The surface this binder covers on a heme-binding protein from Sporocytophaga is built from helices and loops, with a tryptophan, leucines and prolines alongside charged and polar groups. The binder has 73 residues and meets it with two helices and their connecting loop.

Target sequence: MELNHKQAKEILNAIIFELEKRGKYAVVAIADAHGELLAFEKMDNTKLPSIANAINKAYTAARTQKNTSEIGKALKDPVKGYDIAFYGDPKICGWGGGVPVIANGKVIGAAAVSGLSQEEDEDIAMIGVGHLTVK

Starting binder: HVSEEELAELREELRRVYLEAFAIHEEADRKLEATGDDWDAVEDSDEIDQRLLDVYRQLEAAARRLKEARAAQ

Computed backbone of the complex, before any changes:
Amino acid sequence: MELNHKQAKEILNAIIFELEKRGKYAVVAIADAHGELLAFEKMDNTKLPSIANAINKAYTAARTQKNTSEIGKALKDPVKGYDIAFYGDPKICGWGGGVPVIANGKVIGAAAVSGLSQEEDEDIAMIGVGHLTVK
Amino acid sequence: HVSEEELAELREELRRVYLEAFAIHEEADRKLEATGDDWDAVEDSDEIDQRLLDVYRQLEAAARRLKEARAAQ
Repeated sequence: MELNHKQAKEILNAIIFELEKRGKYAVVAIADAHGELLAFEKMDNTKLPSIANAINKAYTAARTQKNTSEIGKALKDPVKGYDIAFYGDPKICGWGGGVPVIANGKVIGAAAVSGLSQEEDEDIAMIGVGHLTVK
Repeated sequence: HVSEEELAELREELRRVYLEAFAIHEEADRKLEATGDDWDAVEDSDEIDQRLLDVYRQLEAAARRLKEARAAQ
């Protein structure tokens, strides 16, 4: 099963609702299992770099099947940090805020938030994914 | 044709750029938090934005050079 457009909108809307509830501004990107963009929303008053960051975080989480914070930890490791996949793909990033969408034990897509601290970006992305209605 | 020394230099360059990017992200996080999450209130927010965009361009260039070098072996 892969994340479809309706499900991507459900996740995106849940993330936007949580951001609005907190009085925060961010950029949100939802990707399919291949890391390709399904949904995107940029709120006002966001950091200029957050547009590319949200897209790359969603891409990274979908393709690596891990939170982008986990990828960042791996990249900092002096022994494990140079996986060929990471050094060959400039879209792979290690800043927190991208999380995989998992259904029935499989990664079906990813969601990402960019514009807040890495920890809060990740927290809100996880909340949004938790609202997904699986068909 | 790419030497082992050149390949090692490219890997170290990519690592250095990632570490620089992490440092800028941590600085941005600290400054954002200090303003109560108001990026416009951060004194040097425009400068930090440009530093992040610049380091991302460096990251892309370093990753591409390494990918091309490995493909040429």

Every structure and outcome here comes from computation, with nothing measured. Each design modifies the best so far, called the parent sequence, and its substitutions carry forward only where stated.

## Design 1

Q: Binder Leu53 rests on target Leu48 and Pro49, while Leu66 grazes target Tyr87. How does L53Y/L66F compare with the starting binder?

A: Its predicted affinity falls short. Tyr53 keeps the same partners and Phe66 reaches target Phe86, so the contacts leave the decline unexplained.

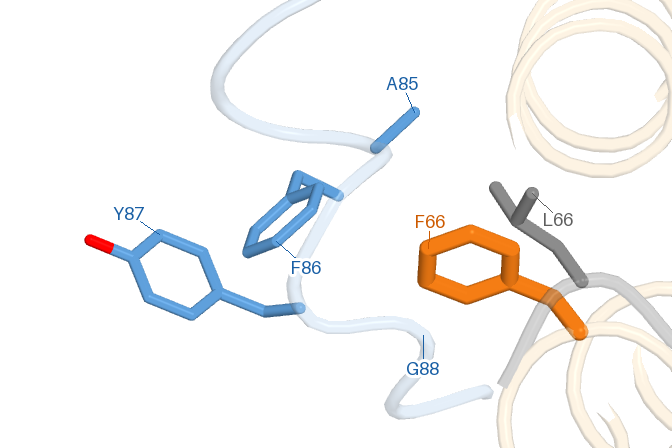
L66F is shown near target Phe86 and Tyr87, with the old side chain gray, the new orange and target residues blue. Only one of the repeated predictions is pictured each time, with dashes for its possible hydrogen bonds; the text counts only contacts that most of the models share.

## Design 2

Q: Binder Asp29 hydrogen-bonds to target Gln118's backbone and side chain, and Tyr56 to target Asn53. Would D29E/Y56F hold more firmly?

A: No, less firmly, as modelled. Glu29 keeps only the backbone bond and approaches target Glu119, while Phe56 lacks the bonding hydroxyl. Lost bonds and charge repulsion may both contribute.

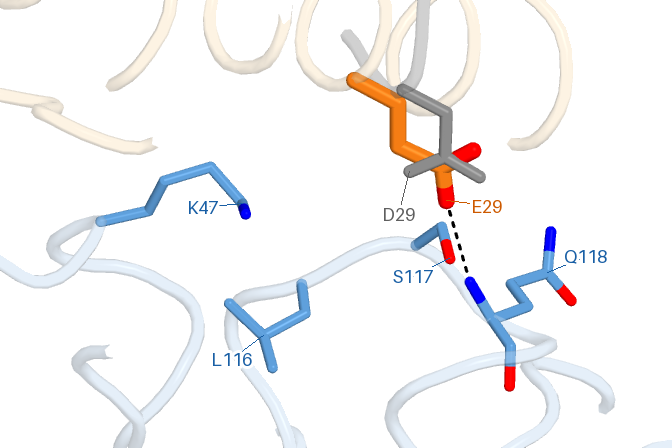
D29E appears beside target Ser117 and Gln118.

## Design 3

Q: Binder Arg11 brushes target Tyr82, and Leu32 lies against target Leu116. Which way does R11E/L32V push binding?

A: Downward, in the prediction. Glu11 hydrogen-bonds to that tyrosine, but the shorter Val32 meets target Ser117 instead of the leucine, perhaps sacrificing useful hydrophobic contact.

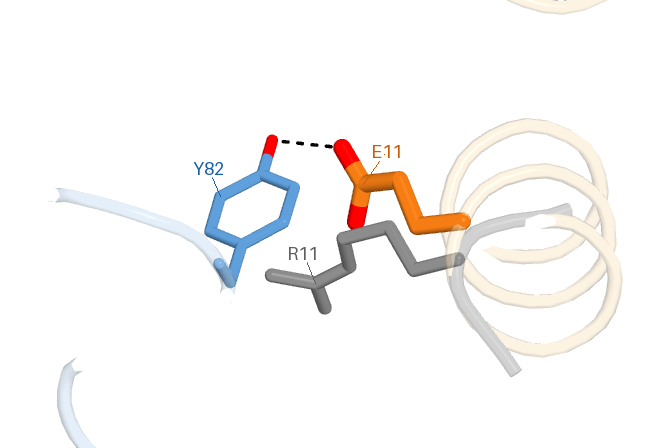
R11E is drawn with target Tyr82.

## Design 4

Q: Binder Arg15 skims the target around Lys76, Tyr18 touches target Leu75 and Trp95 and bonds to Ile92's backbone, and Asp29 bonds to target Gln118. What is R15F/Y18W/D29T likely to do?

A: Greatly diminish predicted binding. Phe15 meets the lysine and Trp18 spreads onto target Phe86, but the hydrogen bonds from positions 18 and 29 disappear. Extra packing apparently cannot compensate.

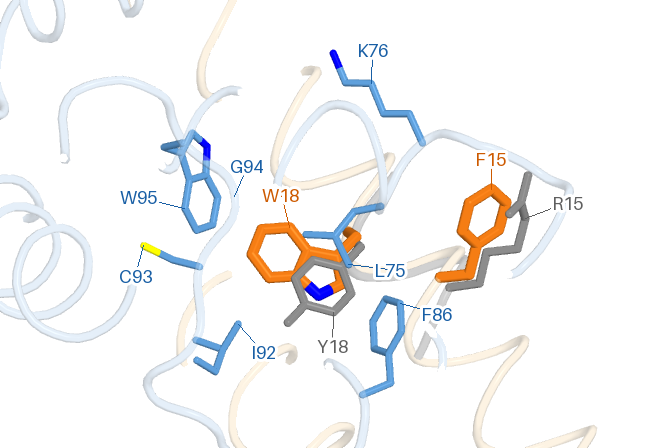
Y18W and R15F appear among target Leu75, Lys76, Phe86 and Trp95.

## Design 5

Q: On the binder's second helix, Leu59 contacts target Trp95 and Glu60 target Pro90. How would you characterise L59F/E60L?

A: Very unfavourable for computed binding. Both contacts persist and Phe59 adds target Phe86, but binder Tyr18 loses its hydrogen bond and Phe22 some packing. The added bulk may displace the first helix.

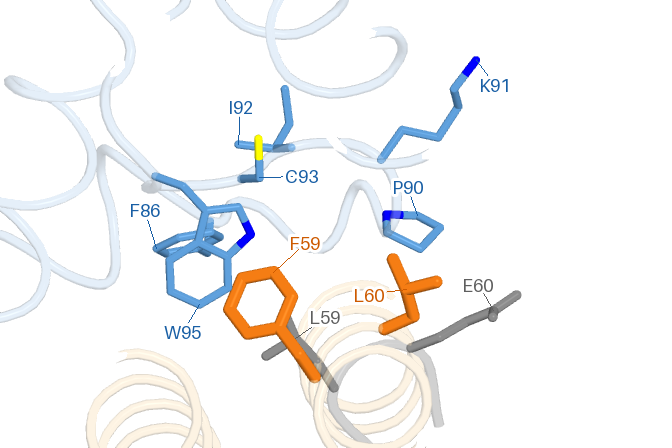
L59F and E60L are shown with target Phe86, Pro90 and Trp95.

## Design 6

Q: Binder Asp29 bonds to target Gln118, Leu59 touches target Trp95, and Arg70 grazes target Tyr87 and Gly88. How does D29E/L59R/R70A compare?

A: It trails the parent sequence in predicted affinity. Arg59 bonds to target Pro90's backbone, Glu29 loses the bond to the glutamine's side chain, and Ala70 makes no lasting contact. The losses may outweigh the gain.

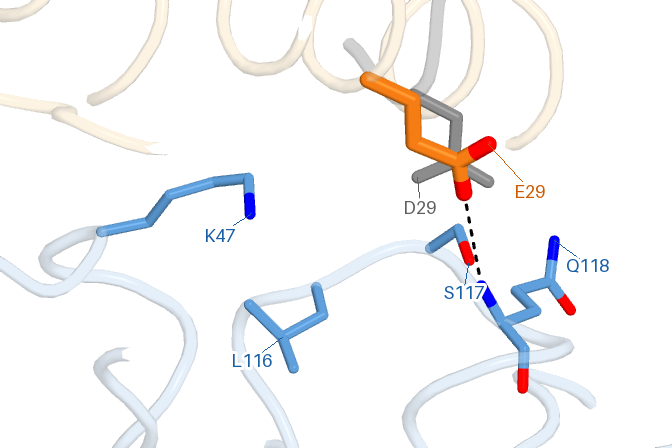
D29E sits near target Leu116, Ser117 and Gln118.

## Design 7

Q: Binder Lys67 rests on target Gly88, while Arg15 and Arg70 only skim the target. Would R15Y/K67S/R70I tighten the hold?

A: No, the modelled hold loosens. All three new residues make only glancing contact, and serine may be too short to replace the lysine's packing.

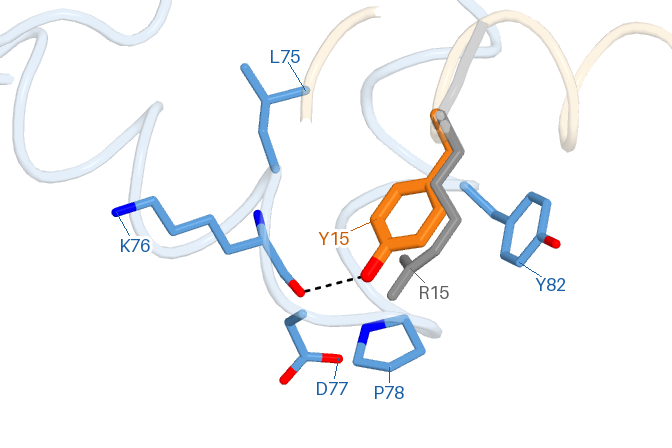
R15Y appears by target Lys76, Pro78 and Tyr82.

## Design 8

Q: Binder Phe22 nestles among target Leu75, Lys76 and Trp95, His25 touches that tryptophan, and Asp37 pairs with target Lys24. Which way does F22E/H25E/D37G move binding?

A: Nowhere much; predicted binding stays put. Glu22 and Glu25 form salt bridges with target Lys76 and Lys47, possibly offsetting reduced packing and the bridge lost at position 37. The parent sequence stays.

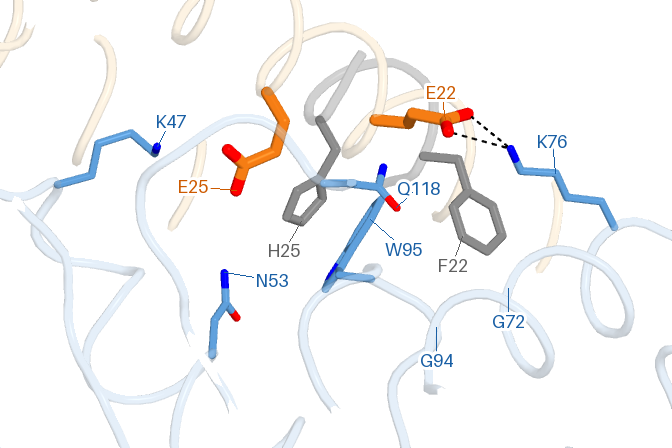
F22E and H25E are drawn with target Lys47, Lys76 and Trp95.

## Design 9

Q: Binder Phe22 and His25 share target Trp95, and Glu60 touches target Pro90. What should we expect from F22L/H25E/E60N?

A: Much weaker predicted binding. Glu25 again pairs with target Lys47, but Leu22 keeps only the tryptophan and Asn60 scarcely reaches the proline. Leucine offers neither phenylalanine's breadth nor glutamate's charge, which may matter.

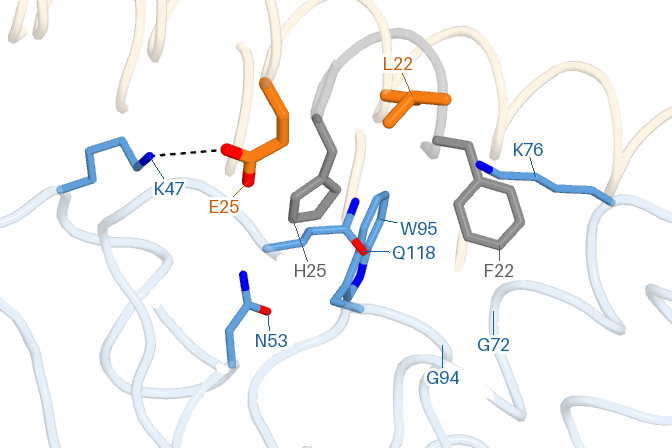
F22L and H25E appear with target Lys47, Lys76 and Trp95.

## Design 10

Q: Binder Arg11 brushes target Tyr82, and Asp37, in the loop, forms a salt bridge with target Lys24. What is the effect of R11W/D37E?

A: Favourable: computed binding improves, and this becomes the parent sequence. Trp11 covers target Pro78, Gly81, Tyr82 and Ala85. Glu37 trades the bridge for contact with target Leu116 and a bond to Ser117's backbone. The broad ring, the longer reach or both could help.

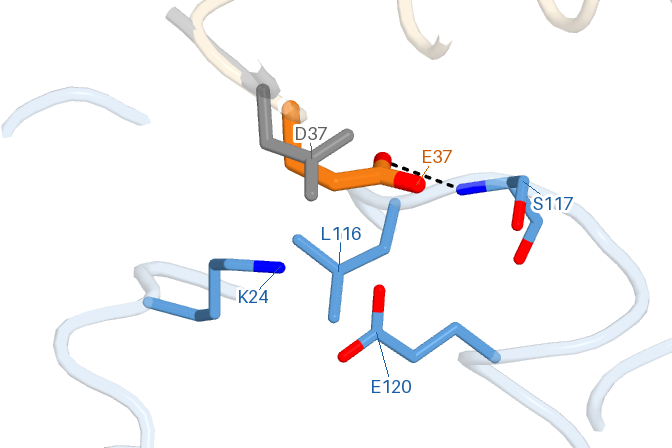
D37E is shown among target Lys24, Leu116, Ser117 and Glu120.

## Design 11

Q: Binder His25 leans on target Trp95, and Asp49 on target Leu48 and Pro49. How does H25E/D49N compare with the new parent sequence?

A: It falls far short in predicted affinity. Asn49 bonds to the leucine's backbone and Glu25 switches to target Lys47. Binder Phe22 loses packing and Glu26 its salt bridge, suggesting a poorly seated first helix.

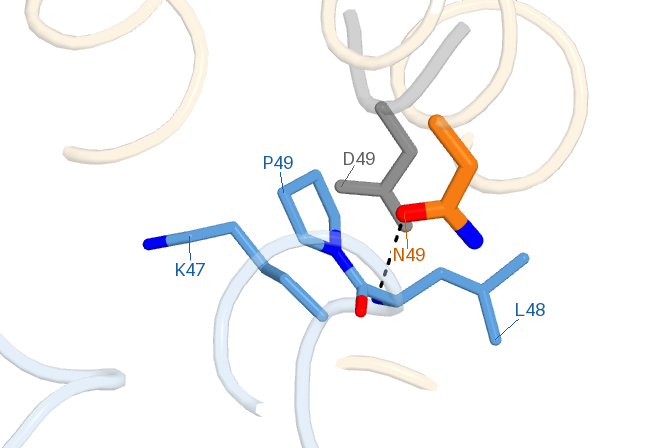
D49N lies beside target Lys47, Leu48 and Pro49.

## Design 12

Q: Binder Trp11 covers the target's Tyr82 patch, while Asp29 and Glu37 bond to target Gln118 and Ser117. Would W11E/D29E/E37D grip more firmly?

A: No, far less firmly, as modelled. Glu29 keeps both hydrogen bonds this time, but Glu11 merely grazes target Ala85 and Asp37 loses the serine. Undoing the earlier gains probably contributes.

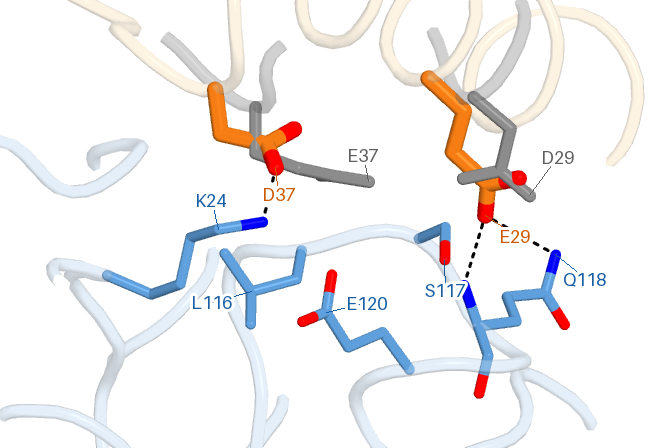
E37D and D29E appear with target Lys24, Ser117 and Gln118.

## Design 13

Q: Binder Trp11 lies on that same patch, and Leu53 on target Leu48 and Pro49. In which direction does W11E/L53F push binding?

A: Sharply downward, by prediction. Glu11 contacts only target Phe86, and Phe53 hardly meets the proline. Poorer hydrophobic packing at both sites is a plausible cause.

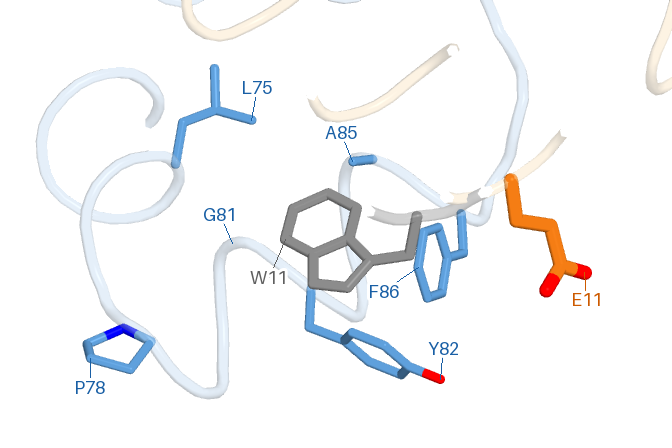
W11E is drawn near target Pro78, Tyr82, Ala85 and Phe86.

## Design 14

Q: Binder Phe22 contacts target Gly72, Leu75, Lys76, Gly94 and Trp95, and Glu37 bonds to target Ser117. What is F22Y/E37R likely to do?

A: Markedly diminish computed binding. Tyr22 retains only the lysine and tryptophan, and Arg37 only target Lys24. The added hydroxyl may fit poorly, and the loop's lost bond may compound this.

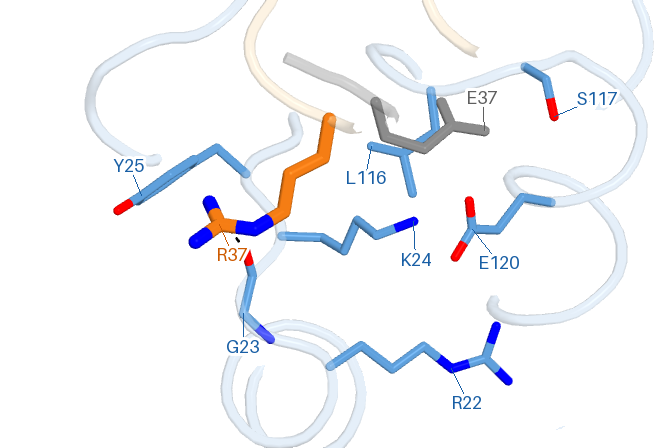
E37R is shown with target Lys24, Ser117 and Glu120.

## Design 15

Q: Binder Phe22 sits against target Leu75 and Trp95, and Ala63 against target Gly88 and Pro90. How would you characterise F22S/A63T?

A: Strongly unfavourable for predicted binding. Thr63 keeps its partners, while Ser22 hydrogen-bonds to target Lys76 but gives up the ring's packing, probably a poor exchange.

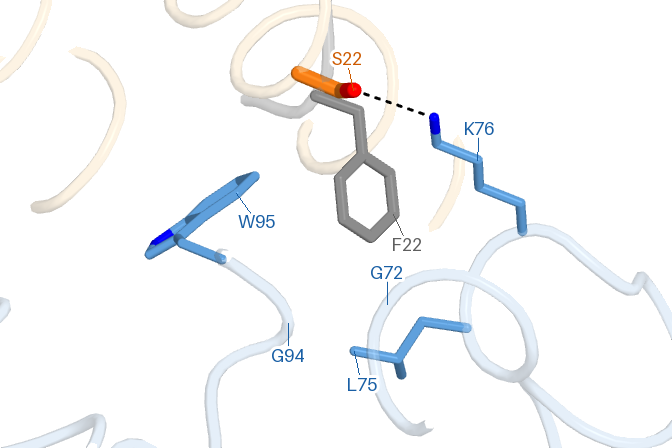
F22S appears among target Leu75, Lys76 and Trp95.

## Design 16

Q: Binder Glu26 pairs with target Lys76, and Leu66 brushes target Ala85 and Phe86. How does E26R/L66I compare?

A: Its modelled affinity is far below the parent sequence's. Ile66 settles onto both neighbours, but Arg26 finds no stable partner. Reversing the charge opposite a lysine is the likelier culprit.

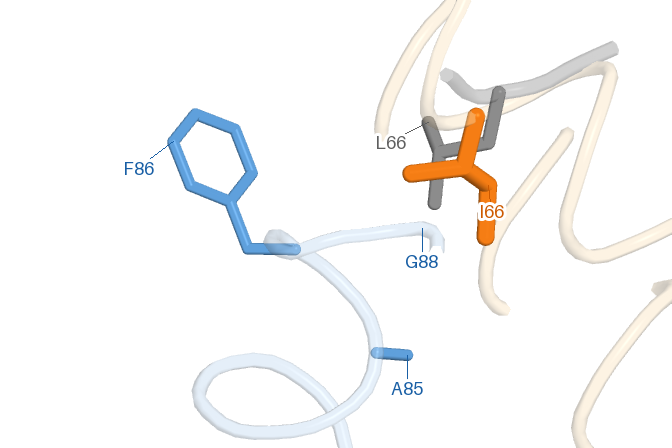
L66I sits by target Ala85, Phe86 and Gly88.

## Design 17

Q: Binder Ala8 and Ala28 make no consistent target contact, and Glu60 touches target Pro90. Would A8Q/A28K/E60K hold more firmly?

A: Yes, in the prediction, and it becomes the parent sequence. Gln8 stays clear, Lys28 skims target Leu116 and Lys60 keeps the proline. These contacts explain little, though a new salt bridge from binder Asp40 to target Lys47 may help.

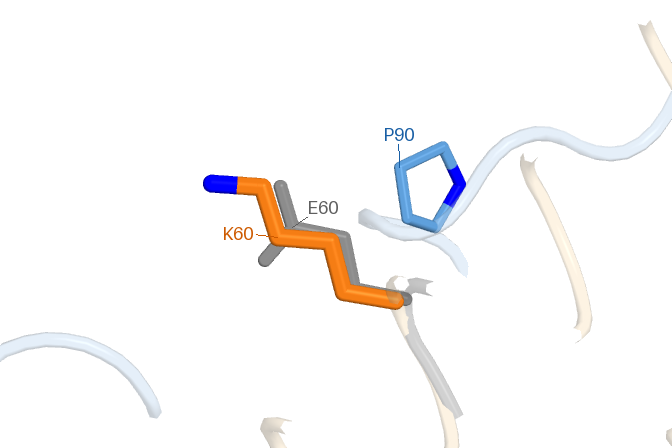
E60K is drawn beside target Pro90.

## Design 18

Q: Binder Tyr18 touches target Leu75 and Trp95 and bonds to Ile92's backbone, while Leu53 rests on target Leu48 and Pro49. Which way does Y18I/L53M push binding?

A: Steeply downward, as computed. Ile18 keeps only target Leu75, and Met53 only the proline. Position 18 may need both ring and hydroxyl.

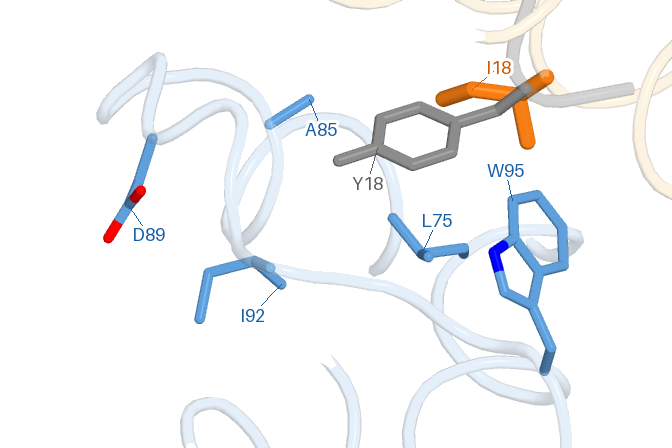
Y18I appears with target Leu75, Ile92 and Trp95.

## Design 19

Q: Binder Asp49 touches target Lys47 and Pro49, while Tyr56 contacts target Pro49 and Trp95 and bonds to Asn53. What is D49E/Y56N likely to do?

A: Enhance predicted binding, so both substitutions are kept. Glu49 adds a bond to target Leu48's backbone, Asn56 preserves the asparagine bond, and binder Lys28 now bonds to target Leu116's backbone. These polar links may outweigh the lost aromatic packing.

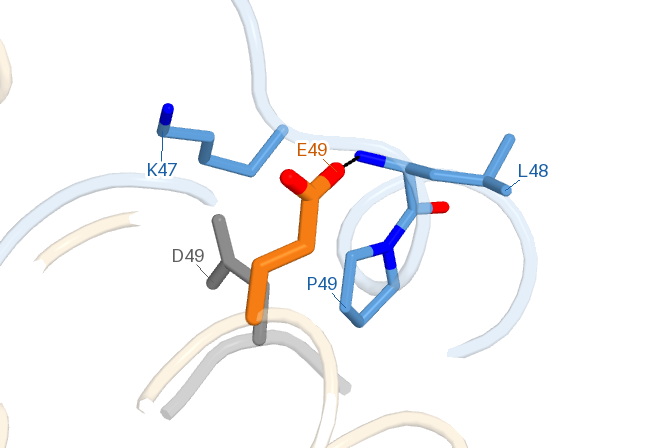
D49E is shown against target Lys47, Leu48 and Pro49.

## What the target wants

Design 19 is the best overall. It carries A8Q/R11W/A28K/D37E/D49E/Y56N/E60K and is predicted to bind far better than the start.

Final binder: HVSEEELQELWEELRRVYLEAFAIHEEKDRKLEATGEDWDAVEDSDEIEQRLLDVNRQLKAAARRLKEARAAQ

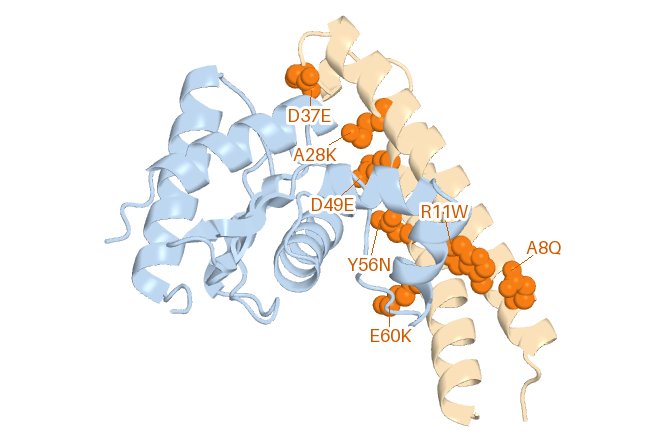
The final complex shows the target pale blue and the binder pale orange, with side chains that differ from the start as orange spheres.

Because substitutions always come in groups, preferences at single positions remain inferences. On the binder's first helix, the predictions favour aromatics: Trp11 on target Tyr82, Tyr18 and Phe22 against target Leu75 and Trp95, and His25 on that tryptophan. On the second, they favour leucines at 53 and 59, facing target Pro49 and Trp95.

Around this core they favour polar side chains of suitable reach. Binder Glu26 pairs with target Lys76, and binder Lys28, Asp29 and Glu37 bond along the target's Leu116 to Gln118 stretch. Binder Glu49 and Asn56 bond to target Leu48 and Asn53, with no ring needed at 56.

The predictions argue against positive charge at binder positions 26 or 37, aromatic bulk at 53 or 59, and replacing Trp11, Tyr18 or Asp29. Losing Phe22 is tolerated only in a design where its replacement forms a salt bridge. A new contact seldom appears to pay when it disturbs the first helix's existing ones.